Q: What surface does the binder cover on this target, a universal stress protein from Gammaproteobacteria?

Target: MSYKHILVAVDLSKSSEKVISRAVLLAKDTNAKVSLIFVDVDNVSNIGLVNLEIDSLPSIEEREKTLQQDLQALAVKADYPIENAIIVMGNFNRRVNAAVEKIGADLLVCGHHHDFWSRLLSATRKILNSTTTDLLIIYLDS

Starting minibinder: MKLRVKAVNVEDEAYIRAGDPREIIFIGKTERVKEVVKRLFNGKAKIRVLKETKNELELEVEV

Here is the predicted structure of the unmutated complex.
Amino acid sequence: MSYKHILVAVDLSKSSEKVISRAVLLAKDTNAKVSLIFVDVDNVSNIGLVNLEIDSLPSIEEREKTLQQDLQALAVKADYPIENAIIVMGNFNRRVNAAVEKIGADLLVCGHHHDFWSRLLSATRKILNSTTTDLLIIYLDS
Amino acid sequence: MKLRVKAVNVEDEAYIRAGDPREIIFIGKTERVKEVVKRLFNGKAKIRVLKETKNELELEVEV
């Protein structure tokens, strides 16, 4: 049985391209849909708005624009149609589960970083609520 | 390059985190693991089974 819709959680680091590439390999022979999600867990919105006149602190609008450009660049480089490119703010587990349910993903693919790995798995063994969605975590740094 | 892949049956809700940073962790039906590994490496992977129980599959993958 093959996957039909693969969701890739990216952190916009250099390794994001590799994680997306691996998900695309799983998708190509079956024409699975591939979607990307970035969850911005940084809640510095108050700092950005208050300090609009400070050269070193970007506004919330500037941050969102930068994140959109980075995610779009990753989507273009995927060499495969990206169905959805999703940016959300908030709790990683909650936002990823909402996206999985909304798009009907049957596979979630995540990259492994020391920091990302801690966030993804430190709090709970129930990252995904659905029993029909598999989880693949890849560490590709050799 | 050798990788270790651990697959754990999600239905048990038991989860054991792999500690080796060069590992691939799969949470889902263990029957899918060999297929996933083959596709991830374009069919180039040599797969050796290190452990296989009802709820756990551990592979050594040479690419």
């Amino acid at each position: 049985m093959s996957y039909k819709h693969i969701l890739v959680a990216v952190d916009l680091s250099k390794s994001s391209e590799k994680v997306i590439s691996r998900a695309v390999l799983l998708a190509k022979d079956t024409n699975a849909k591939v979607s990307l999600i970035f969850v911005d867990v940084d809640n510095v919105s108050n700092i950005g708005l208050v300090n609009l006149e400070i050269d070193s602190l970007p506004s919330i609008e500037e941050r969102e624009k930068t994140l959109q450009q980075d995610l779009q660049a990753l989507a273009v480089k995927a060499d495969y149609p990206i169905e959805n490119a999703i940016i959300v703010m908030g709790n990683f587990n909650r936002r990823v589960n909402a996206a999985v349910e909304k798009i009907g993903a049957d596979l979630l693919v995540c990259g492994h970083h020391h920091d990302f790995w801690s966030r993804l798995l430190s709090a709970t063994r129930k990252i995904l609520n659905s029993t029909t969605t598999d989880l693949l975590i890849i560490y590709l740094d050799s | 390059m050798k990788l270790r892949v651990k697959a754990v049956n999600v239905e048990d809700e038991a989860y054991i985190r792999a500690g080796d940073p060069r590992e691939i962790i799969f949470i889902g039906k263990t029957e899918r693991v060999k297929e996933v590994v083959k596709r991830l490496f374009n069919g180039k992977a040599k797969i050796r089974v290190l452990k296989e129980t009802k709820n756990e599959l551990e592979l050594e993958v040479e690419v």

A: It covers the target's strand from D134 to I138, nearby loops, and a helix bearing R22 and L26. The binder's second strand pairs with the target's strand, while its helix rests against R22 and L26. Structures and binding effects alike are computed, not measured, and may be mistaken. Each mutant is compared with the reference, the best design so far.

Q: What happens with E to P at binder position 13 and R to E at 32? E13 forms a salt bridge with the target's K126; R32 forms one with D134 and touches Y3.

A: The mutant scores below the starting design and has no reliable pose. Neither replacement can keep its salt bridge, and E32 would probably repel D134.

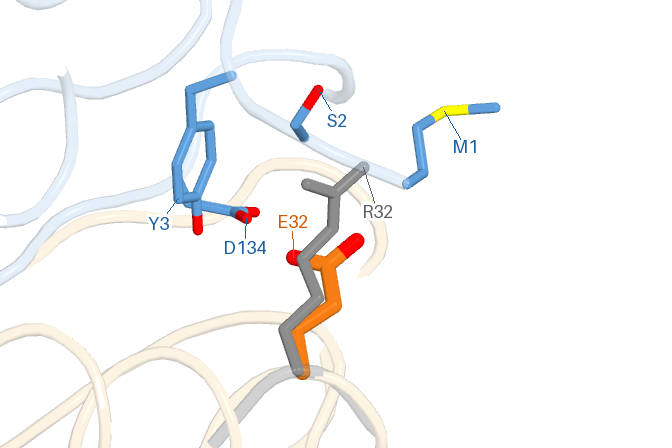
R to E at position 32, overlaid on the earlier pose near target Y3 and D134; old side chains are gray, new ones orange and target residues blue. Only one of the repeated predictions is pictured each time, with dashes for its possible hydrogen bonds; some don't hold up in repeat predictions, and the text doesn't count them.

Q: And P to V at position 21, a loop residue against the target's Y139?

A: Predicted binding is weaker, and the binder's placement is uncertain. Proline's rigid ring may help shape this loop.

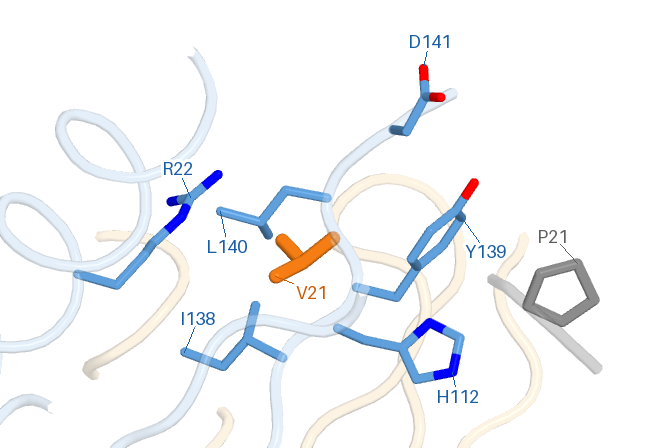
P to V at position 21, overlaid on the earlier pose near target I138 and Y139.

Q: What about E to Q at position 52, in the third strand, with no steady target contact?

A: Predicted affinity is much higher, making this the reference. Q52 has no steady contact either, so the interface does not explain the gain.

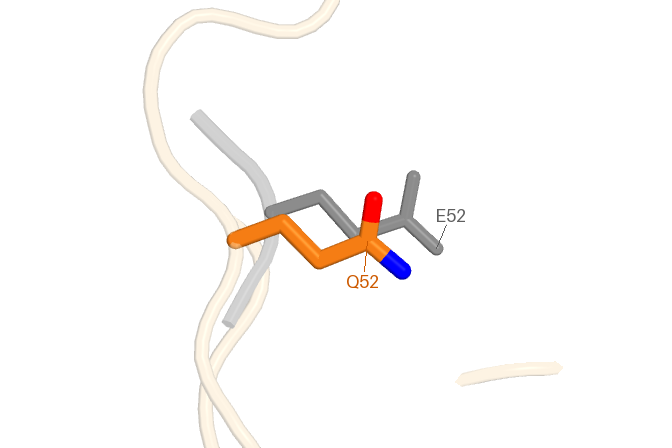
E to Q at position 52, with no target residue close enough to draw.

Q: How do Y to F at position 15 and F to Y at 26 fare? Y15 rests on the target's R125, and F26 on D134 and L136.

A: This mutant is far inferior by the score, with no dependable pose. One ring loses a hydroxyl and the other gains one; this pair cannot show which matters.

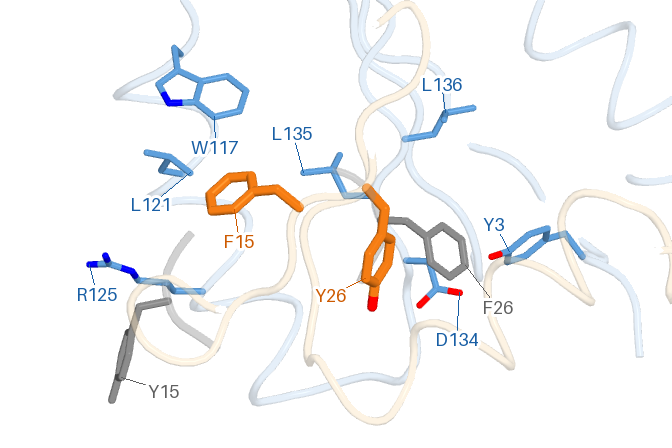
Y to F at position 15 and F to Y at 26, with target R125, D134 and L136.

Q: Take G to R at position 28 and R to L at 39. G28 grazes the target's D134, while R39 lies against M1 and L26.

A: It is predicted to bind much worse, and its position is unresolved. Arginine may crowd the space glycine leaves, or leucine may lack the reach of R39.

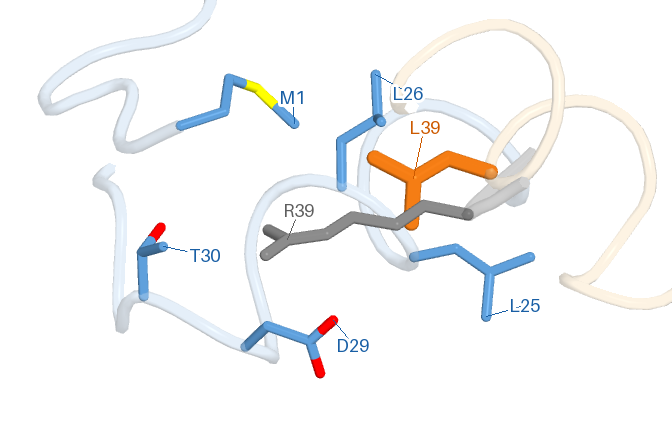
R to L at position 39, overlaid on the earlier pose near target M1 and L26.

Q: Suppose A to P at position 18 accompanies F to Y at 26. A18 brushes the target's L121, and F26 covers D134 and L136.

A: The mutant scores above the reference and replaces it. Y26 keeps that packing and adds hydrogen bonds to the target's Y3 and D134, while P18 has no steady contact. Tyrosine plausibly suits this partly polar patch, but it also appears in a much poorer mutant, so its partner substitution matters.

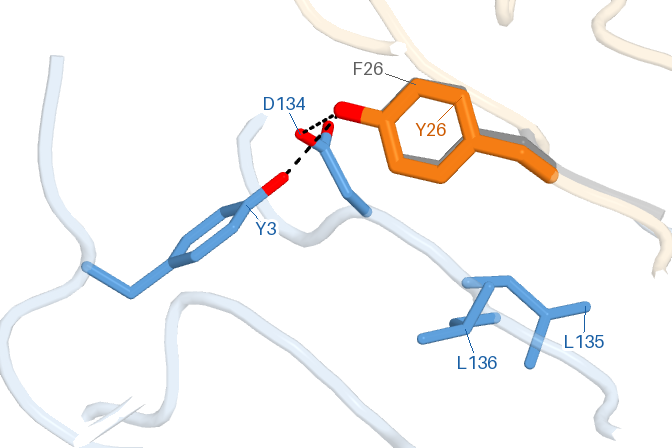
F to Y at position 26, with target Y3, D134 and L136.

Q: What of I to W at position 16 and R to K at 32? I16 touches the target's I127; R32 touches M1 and pairs with D134.

A: Predicted affinity is much lower. K32 retains both contacts, whereas W16 lies against the target's W117, L121 and I137. The bulky ring may disturb the loop's fit, though lysine could also contribute.

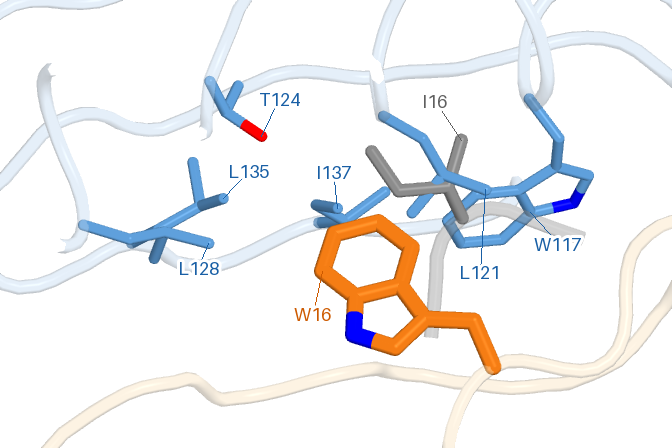
I to W at position 16 near target W117, L121 and I137, with the old binder overlaid on the new pose.

Q: And V to R at position 10 with I to Y at 25? V10 has no steady partner; I25 packs against the target's I137 and shares a backbone hydrogen bond with it.

A: Predicted binding is stronger, and both substitutions enter the reference. R10 hydrogen bonds to the backbone of the target's S130 and T133, and Y25 preserves both I137 contacts. Arginine's long, polar side chain may supply an extra anchor, although neither change is isolated.

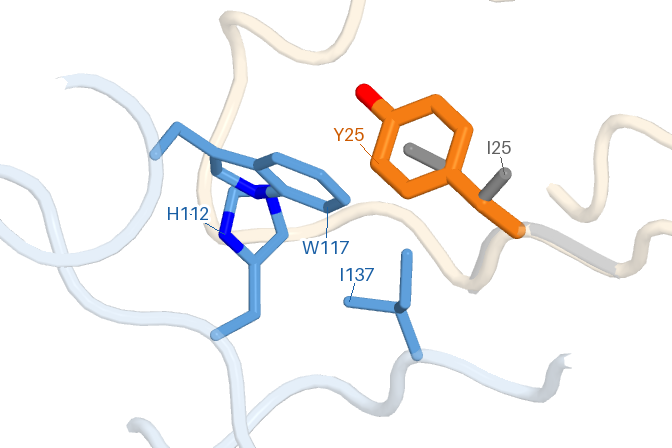
I to Y at position 25, with target H112, W117 and I137.

Q: What does K to P do at position 29, a loop residue just skimming the target's D134?

A: It scores about level with the reference, which stays. P29 also skims D134. The binder's P18 trades the target's W117 for S118, and its V36 gains L136. Lysine seems to contribute little here.

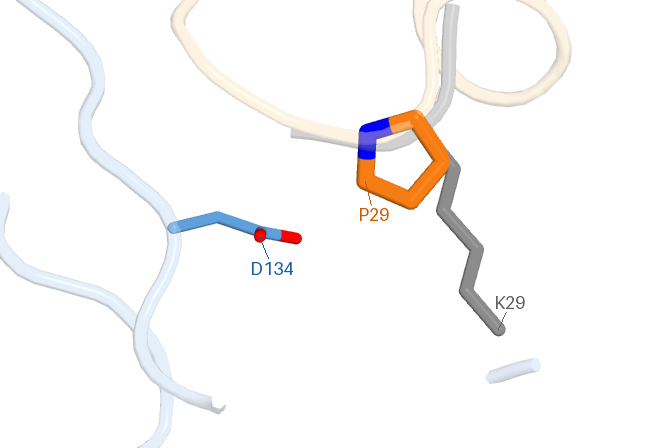
K to P at position 29, with target D134.

Q: How about Y to S at position 26 and E to D at 35? Y26 bonds to the target's Y3 and D134 and covers L136; E35 hardly meets M1.

A: The mutant scores far below the reference, without a trustworthy pose. Serine keeps a hydroxyl but lacks the ring's reach and packing surface, the likelier cause given the marginal contact at 35.

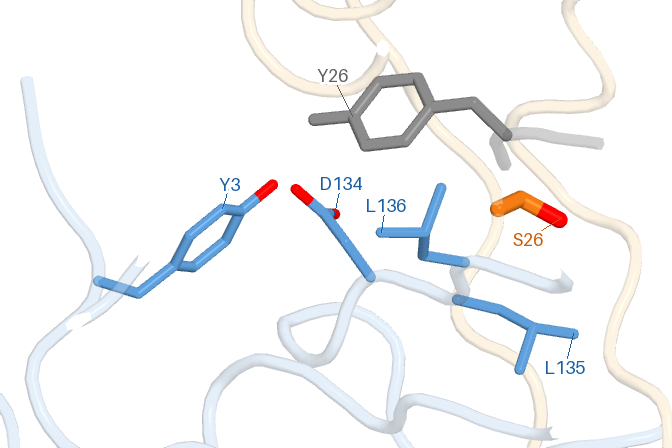
Y to S at position 26, overlaid on the earlier pose near target Y3, D134 and L136.

Q: Consider R to V at position 10 and E to A at 13. R10 bonds to the target's backbone at S130 and T133; E13 does so at I127 and touches K126.

A: Predicted binding is far weaker. The pose shifts: V10 meets the target's T124, A13 meets W117, and the binder's Y26 loses its bond to Y3. Neither short side chain can donate or accept hydrogen bonds, which probably frees the loop from its site.

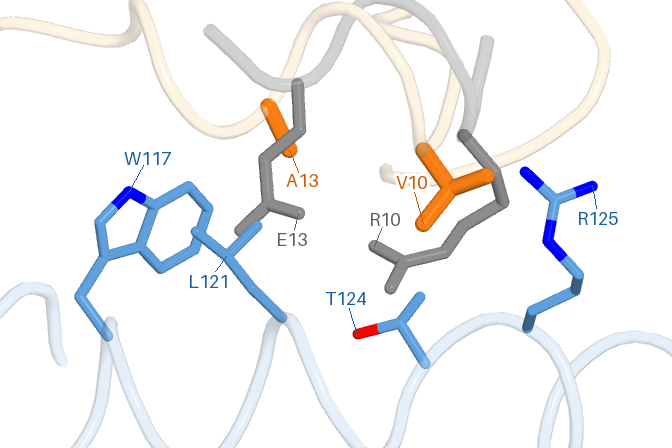
R to V at position 10 and E to A at 13 near target W117 and T124, with the old binder overlaid on the new pose.

Q: What follows from E to L at position 23 and Y to L at 25? E23 lightly touches the target's I137 to Y139, while Y25 pairs with and packs against I137.

A: It is predicted to bind far worse. L23 only grazes Y139, and leucine at 25 keeps the I137 contacts, but the binder moves and its N42 leaves the target's L25. Strand pairing alone appears insufficient; which substitution causes the shift is unclear.

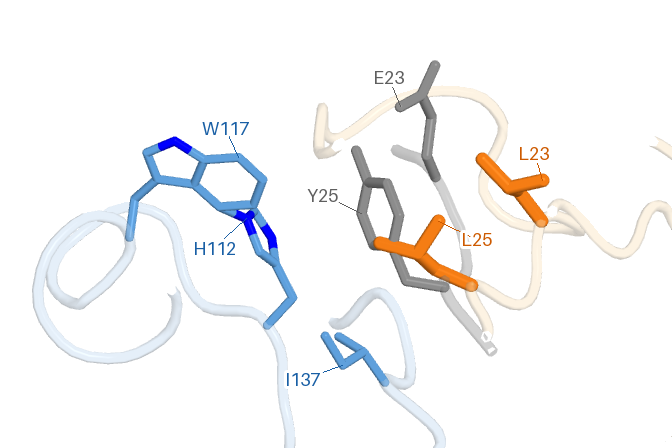
E to L at position 23 and Y to L at 25, with target W117 and I137.

Q: And L to I at position 3 with F to Y at 41? L3 has no steady target contact, and F41 leans on the target's R22.

A: The result is greatly inferior by the score. I3 stays off the interface, Y41 meets the target's L26, and the binder shifts, losing contacts at P18 and Y26 even as its R39 gains a salt bridge to D106. The added hydroxyl may fit poorly, or isoleucine may alter the binder's own packing.

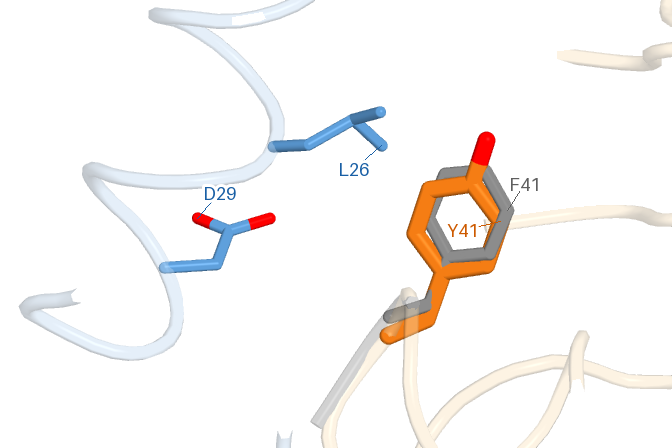
F to Y at position 41 near target L26 and D29, with the old binder overlaid on the new pose.

Q: What about R to K at position 10 and E to L at 13, whose side chains hold the target's backbone at S130, T133 and I127?

A: Predicted affinity is far lower. In a shifted pose, K10 only brushes the target's R125, L13 skims L121, T124 and L128, and the binder's Y26 loses both hydrogen bonds. Leucine cannot replace glutamate's polar contact, which may unseat the loop.

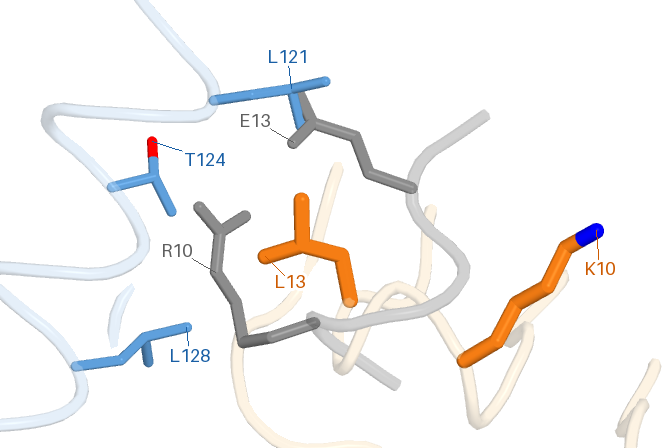
R to K at position 10 and E to L at 13 near target L121, T124 and L128, with the old binder overlaid on the new pose.

Q: Take L to Q at position 40 and F to K at 41. L40 packs against the target's R22, L26 and L136, its backbone bonding to R22; F41 also touches R22.

A: This scores well below the reference, and no convincing pose emerges. Polar side chains probably suit the leucine patch poorly, and K41 would bring positive charge beside R22.

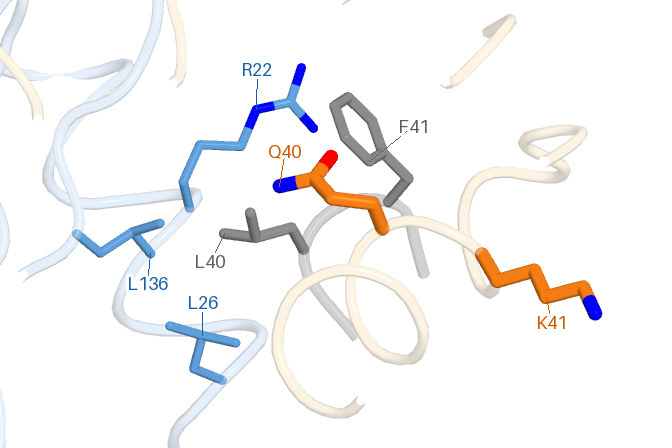
L to Q at position 40 and F to K at 41, overlaid on the earlier pose near target R22, L26 and L136.

Q: How does R to K at position 10 fare with I to E at 27? R10 bonds to the target's S130 and T133; I27 pairs with and packs against L135.

A: Predicted binding is much weaker. K10 keeps those bonds and packs against T131 and T133, and E27 keeps the L135 contacts. Placing a charge against leucine is a plausible cost, though lysine is present in both poor mutants carrying it and cannot be cleared.

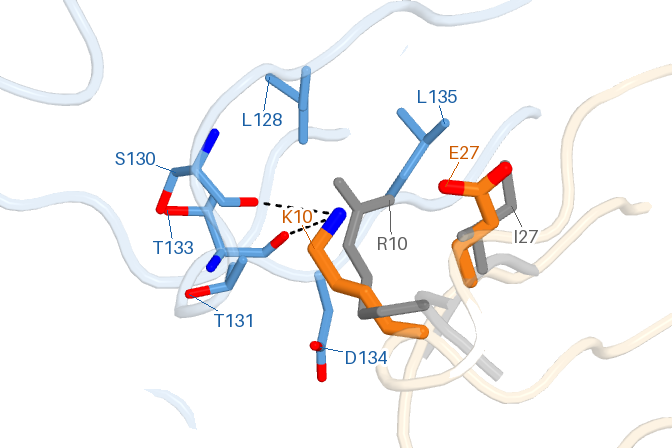
R to K at position 10 and I to E at 27, with target S130, T133 and L135.

Q: And R to P at position 17, a loop residue without steady target contact?

A: It is predicted to bind worse. P17 grazes the target's L121, and the binder's R10 and I16 gain contacts, but its P18 loses W117. Consecutive prolines may constrain the loop awkwardly.

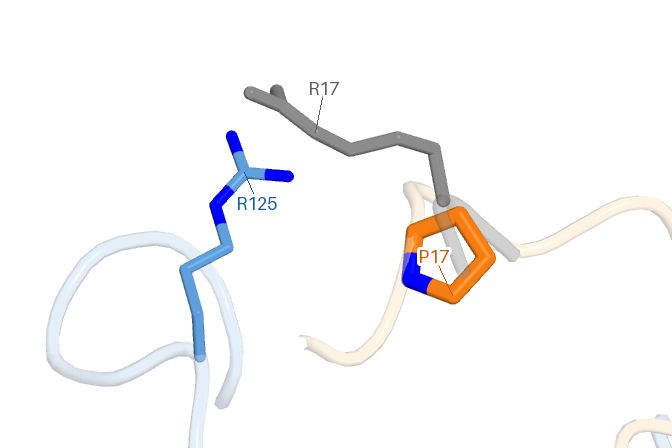
R to P at position 17, with target R125.

Q: Which design comes out best?

A: The one combining V to R at position 10, A to P at 18, I to Y at 25, F to Y at 26 and E to Q at 52. It scores far above the start, with a confidently predicted interface.

Final sequence: MKLRVKAVNREDEAYIRPGDPREIYYIGKTERVKEVVKRLFNGKAKIRVLKQTKNELELEVEV

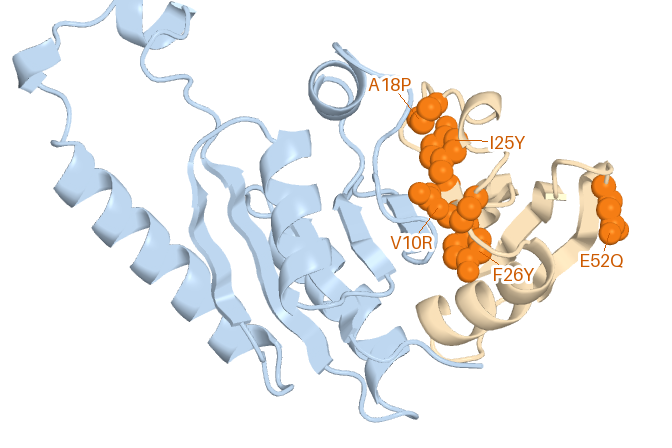
The whole final complex, with the target pale blue, the binder pale orange and side chains differing from the start as orange spheres.

Q: What does this target want from a binder?

A: The predictions favor a strand paired with the target's L135 and I137, carrying tyrosine at binder position 25, tyrosine at 26 to reach Y3 and D134, and hydrophobic isoleucine at 27. In the binder's helix, they favor a positive R32 beside the target's D134, R39 against L26, and nonpolar L40 and F41 near R22. In its loops, R10 and E13 bond to the target's backbone, P18 rests on W117 and L121, and proline is preferred at 21. Glutamine is favored at 52, for no visible reason.

The predictions disfavor proline at 17 and, less certainly because the substitutions come in pairs, nonpolar replacements at 10 and 13, great bulk at 16, a small side chain at 26, acids at 27 and 32, and polar side chains at 40 and 41.